# Minibinder design against a DNA topology modulation protein

The binder covers a mostly helical surface of its target, a DNA topology modulation protein. Isoleucines and aromatic side chains form a nonpolar patch there, bordered by loops and by charged residues, many of them lysines and arginines.

Target sequence: MKIMIIGQSGAGKSTLARTLHSITAIPLFPLDRLWLTTDYTKEAKKWFDKEQKSFMETNTEWIIEGNYPSSINQRIKQADLILLLRITRGEALYRIIKRSIKRKFNINTRPDVPEEFTEKFDKEYIKFLAYAWNFQKETEPVMIEKINKLGALDKLIILKGRKQQAAFLEQIEK

Starting minibinder, 75 residues: MEEEFSLKEMILLAGAGFYVEAYEEGGFEIPKEEFFERLRKKLETPEGFEKALELFDRAFESEEGKEELVEWVRE

Predicted structure:
């Protein structure tokens, strides 16, 4: 079983992926989280693409979570199941902001953590919020069209909100 | 010099997202100017800020939560 998880920021991709891994013992590659640990250079991208390819080649079953765009076609071609997580624009905005507020206050109350780890509510942050606000209109259709062009629409399950995510997990457990 | 947006401004932005969503659904009608004026006033205290986060959590979980948030804003 090869499971691909994509979707809107704030929708719970990482949580669902970890829960599936816990239930099934299928190996997990948390794409977006691991990419954030790199320095975003061309060398980091080459290494990251190689690590992802190696993971997919050495595991007969896998869970890969993330929207990382340069490898999405490879994941679509191999996946048995594609989970697209969707939440409303308002919820996405709120979940992103709440997470950032929690990180900012947690760091501010922990003097042993360097200040550069604090979220900044600057213009770049607002651009990210705008991207999240427009995800279903601008980004999601592009992902779905890629799935369609690769003949994989029958593998696609759209999970709308946390209720449908929970229902899916209950089916897998049984 | 580049300025950061305040925590109050970020919560007001989350409120804008909620307002658009609630207006589009048609179940929670409050004038836009009233909603933001009252929410801004609630966020003037730490207690209001904490309550807003609690109520936004519930507002995105149920219709009762949405009603509770709007009711609180109007108090």
């Amino acid at each position: 079983m090869k499971i691909m998880i994509i979707g809107q920021s704030g929708a719970g991709k990482s949580t669902l992926a970890r829960t599936l891994h816990s239930i099934t013992a299928i190996p997990l590659f948390p794409l977006d989280r691991l990419w954030l640990t790199t320095d975003y250079t061309k060398e980091a991208k080459k290494w990251f693409d190689k690590e992802q390819k190696s993971f997919m080649e050495t595991n007969t079953e896998w869970i890969i979570e993330g929207n990382y765009p340069s490898s999405i076609n490879q994941r679509i071609k191999q996946a048995d199941l594609i989970l697209l997580l969707r939440i409303t624009r308002g919820e996405a905005l709120y979940r992103i902001i709440k997470r950032s507020i929690k990180r900012k206050f947690n760091i501010n109350t922990r003097p042993d953590v360097p200040e550069e780890f604090t979220e900044k509510f600057d213009k770049e942050y607002i651009k990210f919020l705008a991207y999240a606000w427009n995800f279903q209109k601008e980004t999601e259709p592009v992902m779905i069209e890629k799935i369609n062009k690769l003949g994989a629409l029958d593998k696609l399950i759209i999970l709308k909100g946390r209720k449908q995510q929970a229902a899916f997990l209950e089916q897998i457990e049984k | 010099m580049e300025e950061e947006f305040s925590l109050k401004e970020m919560i007001l932005l989350a409120g804008a997202g909620f307002y658009v969503e609630a207006y589009e659904e048609g179940g929670f009608e409050i004038p836009k100017e009233e909603f933001f004026e009252r929410l801004r006033k609630k966020l003037e205290t730490p207690e209001g800020f904490e309550k807003a986060l609690e109520l936004f959590d519930r507002a995105f979980e149920s219709e009762e939560g949405k009603e509770e948030l709007v009711e609180w804003v109007r108090e």

All structures and binding outcomes here come from computation, and none has been measured.

In the starting model, the binder's N-terminal loop runs beside target Phe121. Its first helix crosses the site from target Ile101 to Thr88, and its third helix lies against target Tyr94. Each step applies its changes to the best design so far and is compared with that design.

## The N-terminal loop and first helix

Step 1 makes the changes F5Y and L7P. Binder Phe5 shares a backbone hydrogen bond with target Phe121 and rests against Phe121, Asp122 and Ile126. Binder Leu7, at the start of the first helix, touches target Ile101, Phe105 and Phe121. The variant is predicted to bind more avidly than the starting design, and both changes carry forward.

Tyr5 keeps the backbone bond and the packing with target Phe121 and Ile126, while Pro7 retains only Ile101. These reduced contacts do not explain the gain. Proline often suits the first turn of a helix and may steady it, but neither change is tested alone.

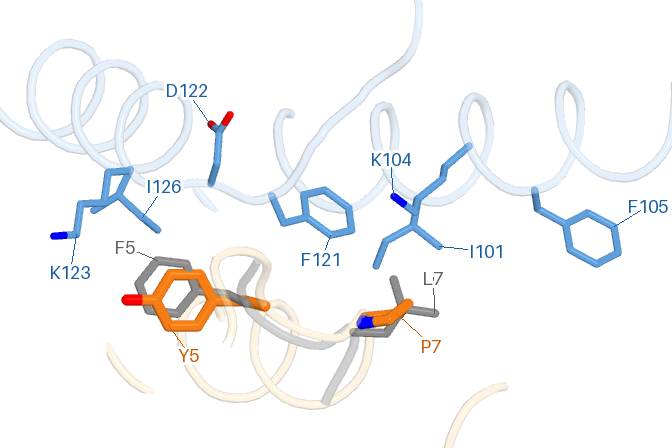
F5Y and L7P near target Ile101, Phe105, Phe121 and Ile126, with old side chains in gray, new ones in orange and target residues in blue. In every panel, a dashed line is a polar contact in that particular model; only those that persist from model to model count as bonds in the text.

Step 2 revisits these positions with Y5L and P7I, replacing the ring that lies on target Phe121 and Ile126 and the proline beside Ile101. As far as predicted binding goes, the pair is detrimental, so Tyr5 and Pro7 stay. Leu5 keeps the backbone bond but stops packing against target Phe121, and binder Met10 loses target Ile126. Ile7 reaches target Phe105 as well as Ile101, which may be too little to offset losing the aromatic ring, the proline or both.

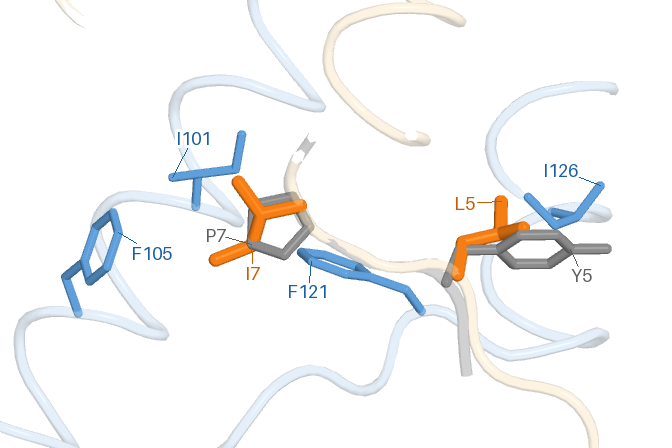
Y5L and P7I with target Ile101, Phe105, Phe121 and Ile126.

Step 3 combines E4D and E21Q. In the binder's loop, Glu4 forms a salt bridge with target Lys104, leans on Phe121 and hydrogen bonds to its backbone. In the first helix, Glu21 touches and hydrogen bonds to target Thr88. The computation suggests roughly unchanged binding, and the pair is not adopted.

Asp4 loses the salt bridge, bonds to target Phe121 backbone to backbone, and touches Asp122. Binder Glu3 takes over the bridge to target Lys104, which may cushion the loss. Gln21 keeps its contacts with target Thr88 and adds a hydrogen bond to the Gly90 backbone, so hydrogen bonding may matter more than charge here.

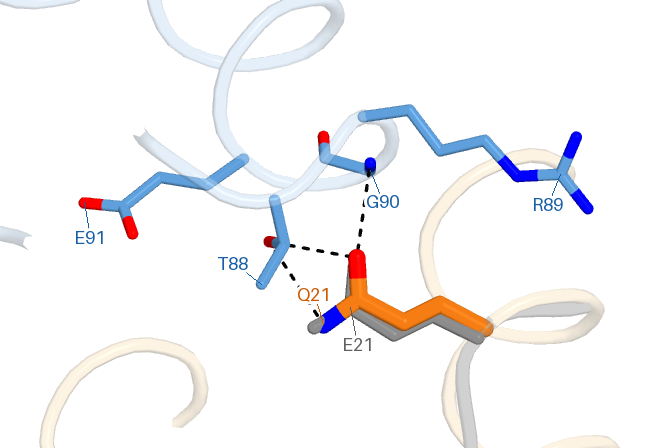
E21Q beside target Thr88, Arg89, Gly90 and Glu91.

Step 4 tries E3I and V20P. Binder Glu3 only grazes target Phe121 and Asp122, whereas Val20, in the first helix, sits against target Trp133. For binding, the pair is predicted to be harmful, and it is dropped. Ile3 stays at the fringe and Pro20 has no lasting contact, although binder Glu61 gains a salt bridge with target Arg162. The lost tryptophan contact and a proline within the helix are plausible causes.

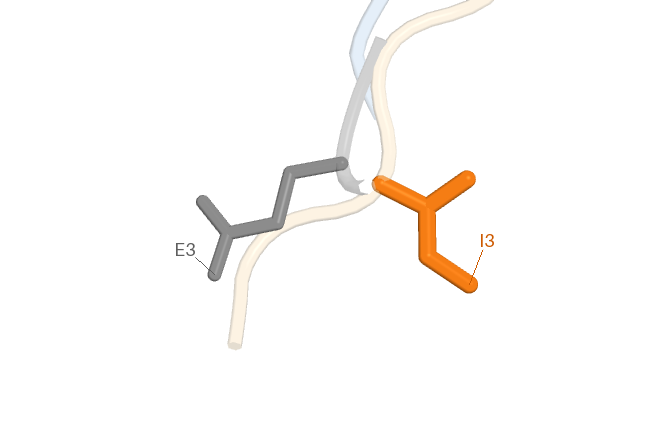
E3I, with no target residue near enough to be drawn.

## The helical face and its flanking loop

Step 5 pairs E21K, at the hydrogen bond to target Thr88, with F56Y, where a ring in the binder's third helix meets target Tyr94. Set against the best design so far, the variant is predicted to be a far weaker binder and is discarded. It cannot be placed reliably on the target, so its contacts are unknown. A lysine near target Arg89 could be repelled, and the added hydroxyl could fit poorly.

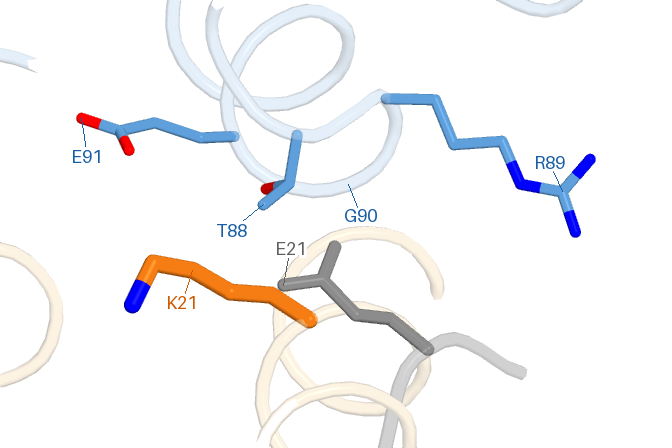
E21K with the target stretch from Thr88 to Glu91.

Step 6 tries F56Y again, now with E21A, changing the same partners of target Tyr94 and Thr88. Per the model, this probably lowers affinity sharply, and neither change is kept. Tyr56 still meets target Tyr94, but Ala21 only brushes Thr88 and Gly90. Binder Leu13 gains target Ile97, while Pro7 loses target Ile101. The missing hydrogen bond is a likely cost, though F56Y could be contributing both here and in step 5.

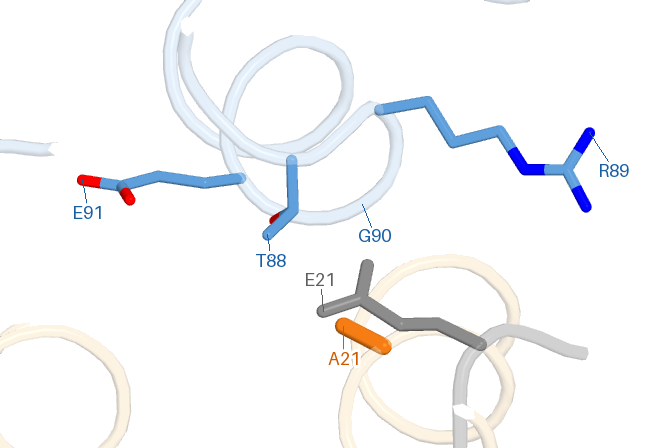
E21A next to target Thr88, Arg89, Gly90 and Glu91.

Step 7 introduces E4R and F60P. Binder Glu4 pairs with target Lys104, and Phe60, in the third helix, covers target Gly90, Glu91 and Tyr94. The variant is expected to bind far less avidly and is set aside. No dependable bound arrangement emerges. Arginine would put a positive charge near the lysine, while proline removes a broad ring and may distort the helix.

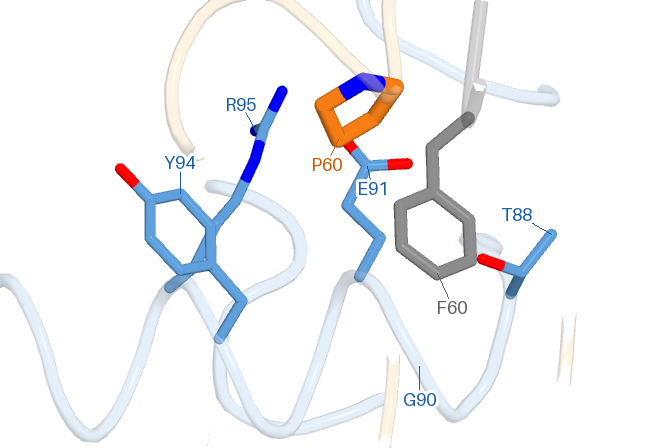
F60P opposite target Gly90, Glu91, Tyr94 and Arg95.

Step 8 makes L13P and F56N. Binder Leu13 lightly touches target Leu93, Ile97, Ile126 and Leu129, and binder Phe56 rests on target Tyr94. In terms of computed binding, the pair is highly detrimental and goes no further. The binder's placement is uncertain. A proline midway along the first helix probably disturbs the fold, even at a position with little direct contact, and asparagine offers much less nonpolar surface than phenylalanine.

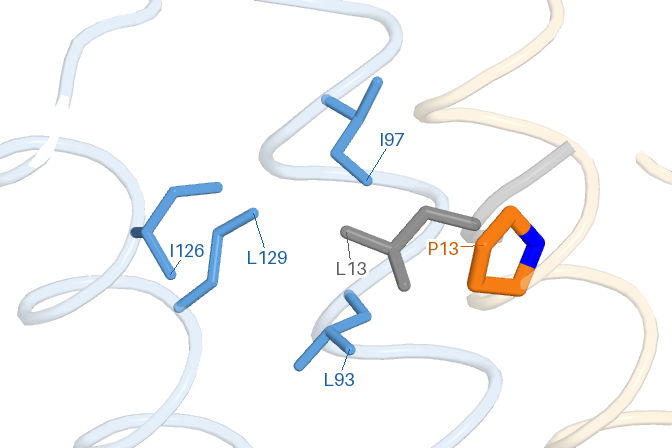
L13P facing target Leu93, Ile97, Ile126 and Leu129.

## The nonpolar patch and its charged borders

Step 9 applies Y5S and M10F. Binder Tyr5 lies on target Phe121 and Ile126, and Met10 reaches from the first helix in among target Ile97, Phe121, Tyr125 and Ile126. Modelling suggests much poorer binding, so both residues stay as they are. The variant's contacts cannot be read with confidence. Serine gives up the ring's packing surface, and a rigid phenylalanine may not fit where flexible methionine does.

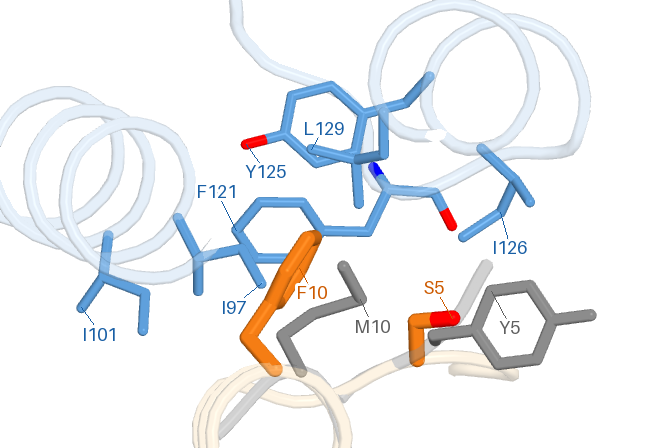
M10F and Y5S laid onto the earlier design's pose, with target Ile97, Phe121, Tyr125 and Ile126.

Step 10 puts A14R and E24R into the first helix, where Ala14 sits against target Tyr94 and Glu24 forms a salt bridge with target Arg89. The predicted effect on binding is very harmful, and the pair is rejected. With no trustworthy complex, the reasons are conjecture: Arg14 may be too bulky for the space, and Arg24 would turn an attraction into a repulsion.

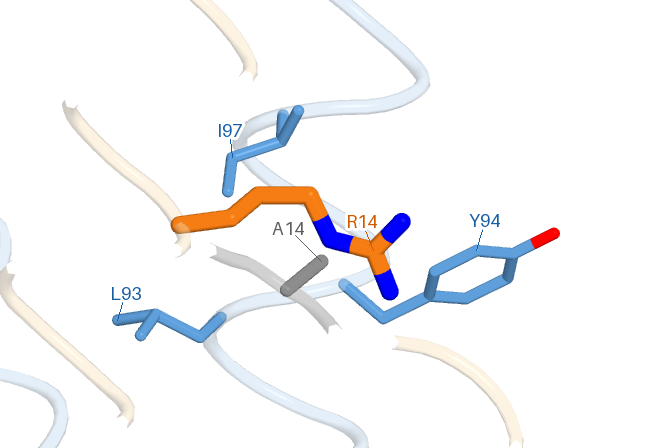
A14R near target Leu93, Tyr94 and Ile97.

## Around target Tyr94 and Gly90

Step 11 combines F18I and D57N. Binder Phe18, in the first helix, scarcely reaches target Gly90. Asp57, in the third, touches and hydrogen bonds to target Tyr94 and forms salt bridges with Arg95 and Lys98. Compared with the best design so far, the variant is modelled as a much weaker binder and is not kept. Its position on the target is unresolved. Neutral asparagine cannot form those salt bridges, and replacing Phe18 could also upset the binder's own packing.

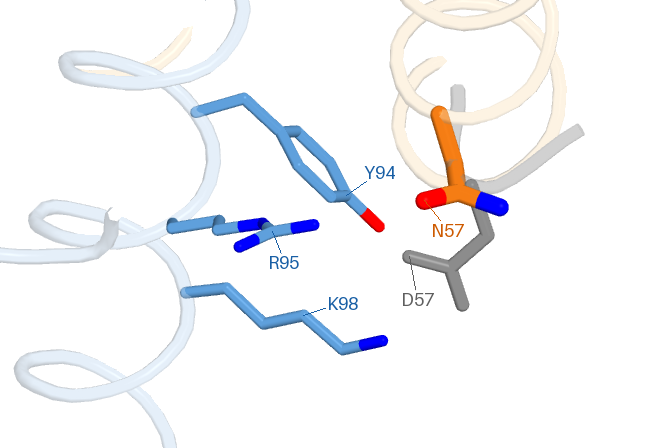
D57N with target Tyr94, Arg95 and Lys98.

Step 12 tries E4A and D57E, removing the acid paired with target Lys104 and lengthening the one that meets target Tyr94, Arg95 and Lys98. According to the model, affinity probably falls steeply, and the pair is dropped. Ala4 merely skims target Phe121, and binder Pro7 loses target Ile101. Glu57 keeps the salt bridges but loses its hydrogen bond and packing with target Tyr94. Side-chain length may therefore matter at position 57, though its effect cannot be separated from that of E4A.

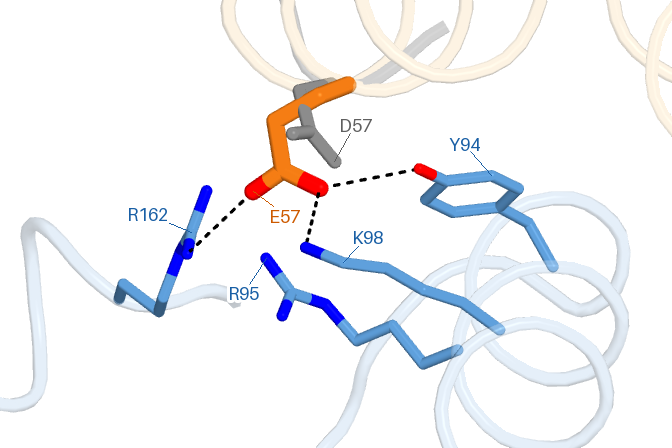
D57E among target Tyr94, Arg95, Lys98 and Arg162.

Step 13 makes A14L and E21K, at the first helix's contacts with target Tyr94 and Thr88 respectively. The variant is predicted to bind far less avidly and is discarded. The model settles on no clear placement. Both larger residues tried at position 14 accompany large losses, which is consistent with a tight space, but each comes with a charge reversal that could be responsible instead.

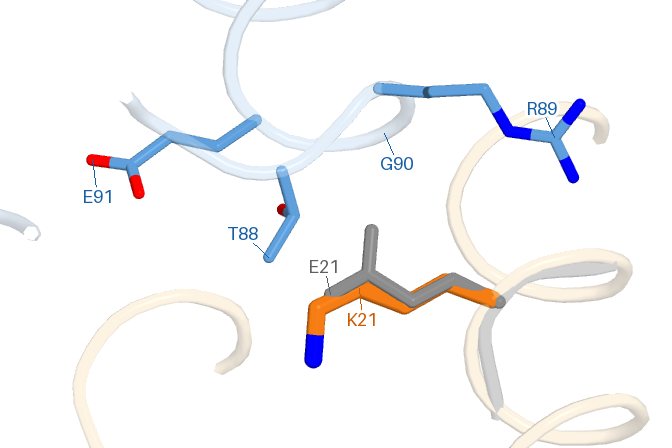
E21K superimposed on the earlier design's pose, beside target Thr88, Arg89, Gly90 and Glu91.

Step 14 joins E21I with F60P, replacing the hydrogen bond partner of target Thr88 and the ring over target Gly90, Glu91 and Tyr94. As far as modelled binding goes, this is severely detrimental, and neither change is retained. No reliable contacts are available. Isoleucine's side chain cannot hydrogen bond and proline cannot cover the same surface, so both helices may lose their hold on this end of the site.

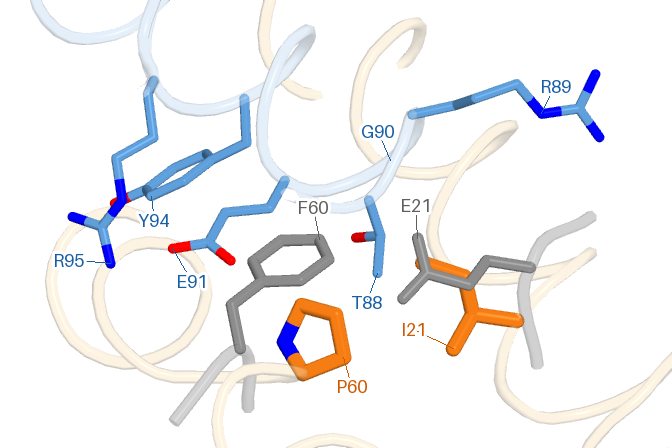
E21I and F60P laid onto the earlier design's pose, with target Thr88, Gly90, Glu91 and Tyr94.

Step 15 introduces L13Q and F60A. Binder Leu13 lies loosely against the nonpolar patch, while Phe60 spans target Gly90, Glu91 and Tyr94. The prediction points to much poorer binding, and the pair is set aside. Gln13 grazes target Leu93 and Ile97, and Ala60 keeps only Glu91. Binder Phe18 now packs against the residues that Phe60 covered, apparently without making up the loss. Placing polar glutamine beside nonpolar side chains may add to the cost.

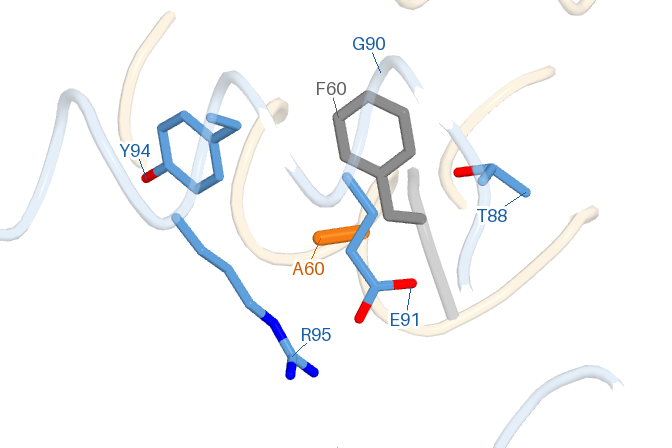
F60A across from target Gly90, Glu91, Tyr94 and Arg95.

Step 16 applies S6T and F60Y. Binder Ser6, in the loop, has only a glancing contact with target Phe121, and Phe60 lies over target Gly90, Glu91 and Tyr94. For binding, the pair is predicted to be beneficial, and both changes join Tyr5 and Pro7 in the best design so far.

Thr6 remains marginal. Tyr60 preserves the ring's packing and adds a hydrogen bond to the backbone of target Gly90, while binder Glu21 gains one to the backbone of target Arg89. Adding a polar contact without sacrificing packing is a plausible explanation, though a contribution from Thr6 cannot be excluded.

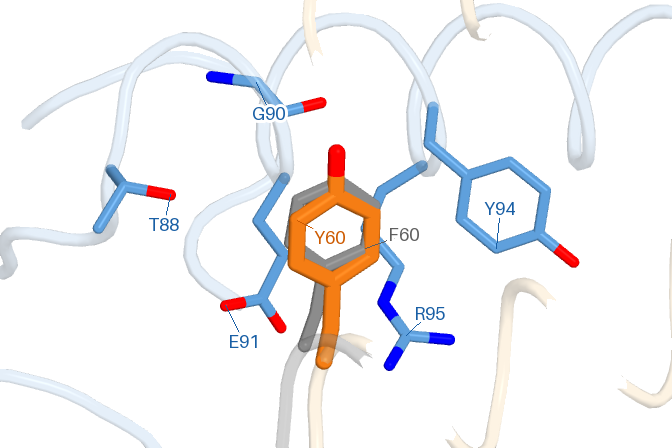
F60Y with target Thr88, Gly90, Glu91 and Tyr94.

## From target Phe121 along the first helix

Step 17 makes Y5G and E24D. Binder Tyr5 provides packing and a backbone hydrogen bond at target Phe121, and Glu24 pairs with target Arg89. Against the best design so far, the variant is computed to be a far weaker binder and is rejected. Asp24 keeps its salt bridge, but Gly5 hardly contacts the target. Binder Glu4 also loses target Lys104 and Lys120, and Met10 loses target Ile126. This pattern suggests that glycine loosens the loop and nearby contacts with it.

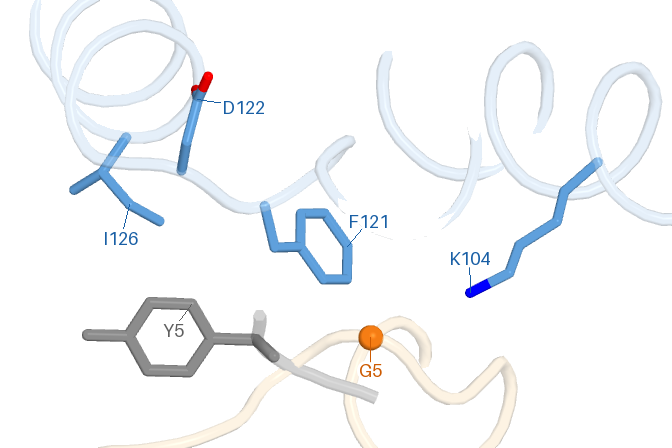
Y5G near target Lys104, Phe121, Asp122 and Ile126.

Step 18 tries M10Q and V20A. Binder Met10 nestles among target Ile97, Phe121, Tyr125 and Ile126, and Val20 meets target Trp133. Per the model, the pair probably lowers affinity greatly, and it is not adopted. The bound arrangement is too uncertain to interpret. Glutamine is close to methionine in size but would bring an amide into nonpolar surroundings, and alanine may fall short of the tryptophan.

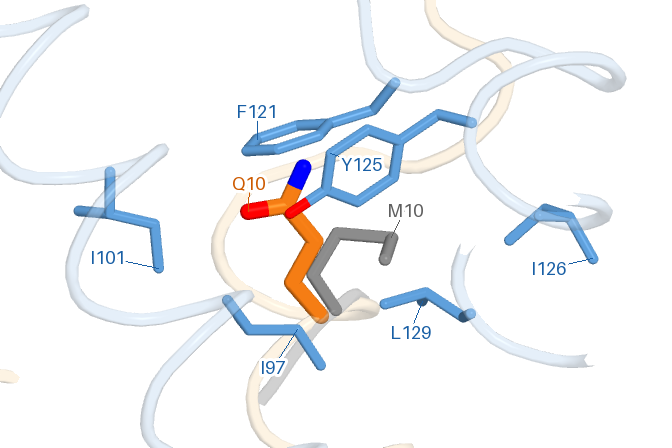
M10Q superimposed on the earlier design's pose, among target Ile97, Phe121, Tyr125 and Ile126.

## The whole interface

The best design overall comes from step 16 and carries F5Y, S6T, L7P and F60Y. It is predicted to bind far better than the starting design, and its interface is modelled with confidence.

Final sequence: MEEEYTPKEMILLAGAGFYVEAYEEGGFEIPKEEFFERLRKKLETPEGFEKALELFDRAYESEEGKEELVEWVRE

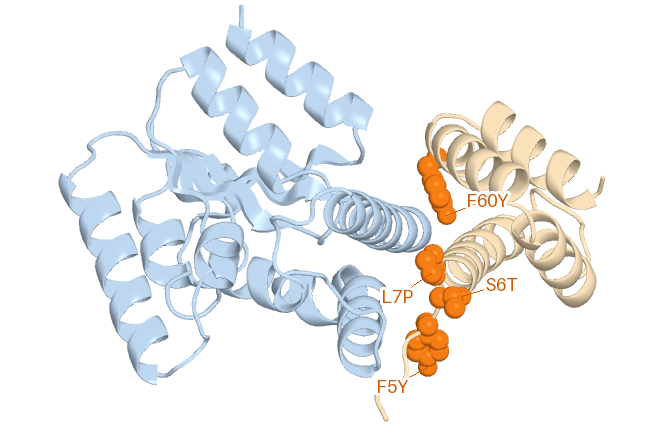
The final complex, with the target in pale blue, the binder in pale orange and side chains that differ from the start as orange spheres.

Because the changes come in pairs, preferences at single positions are inferences. At the nonpolar patch, the predictions favor an aromatic residue at binder position 5 against target Phe121 and Ile126, with Tyr5 alongside Pro7 the best combination tried. They also favor a flexible nonpolar side chain at position 10, a small one at 14 against target Tyr94, and valine at 20 against target Trp133. On the third helix, they favor Phe56 and a tyrosine at 60 that both packs and hydrogen bonds to target Gly90.

Around that patch, the predictions favor acids facing the target's basic residues: binder Glu4 for Lys104, Glu24 for Arg89, and Asp57 for Arg95 and Lys98, where the shorter acid also engages target Tyr94. Binder position 21 appears to need a hydrogen bond partner for target Thr88, such as glutamate or glutamine. The predictions disfavor positive charges in place of the interface acids, prolines inside the helices, polar replacements for nonpolar contacts, and small residues in place of the rings at positions 5 and 60.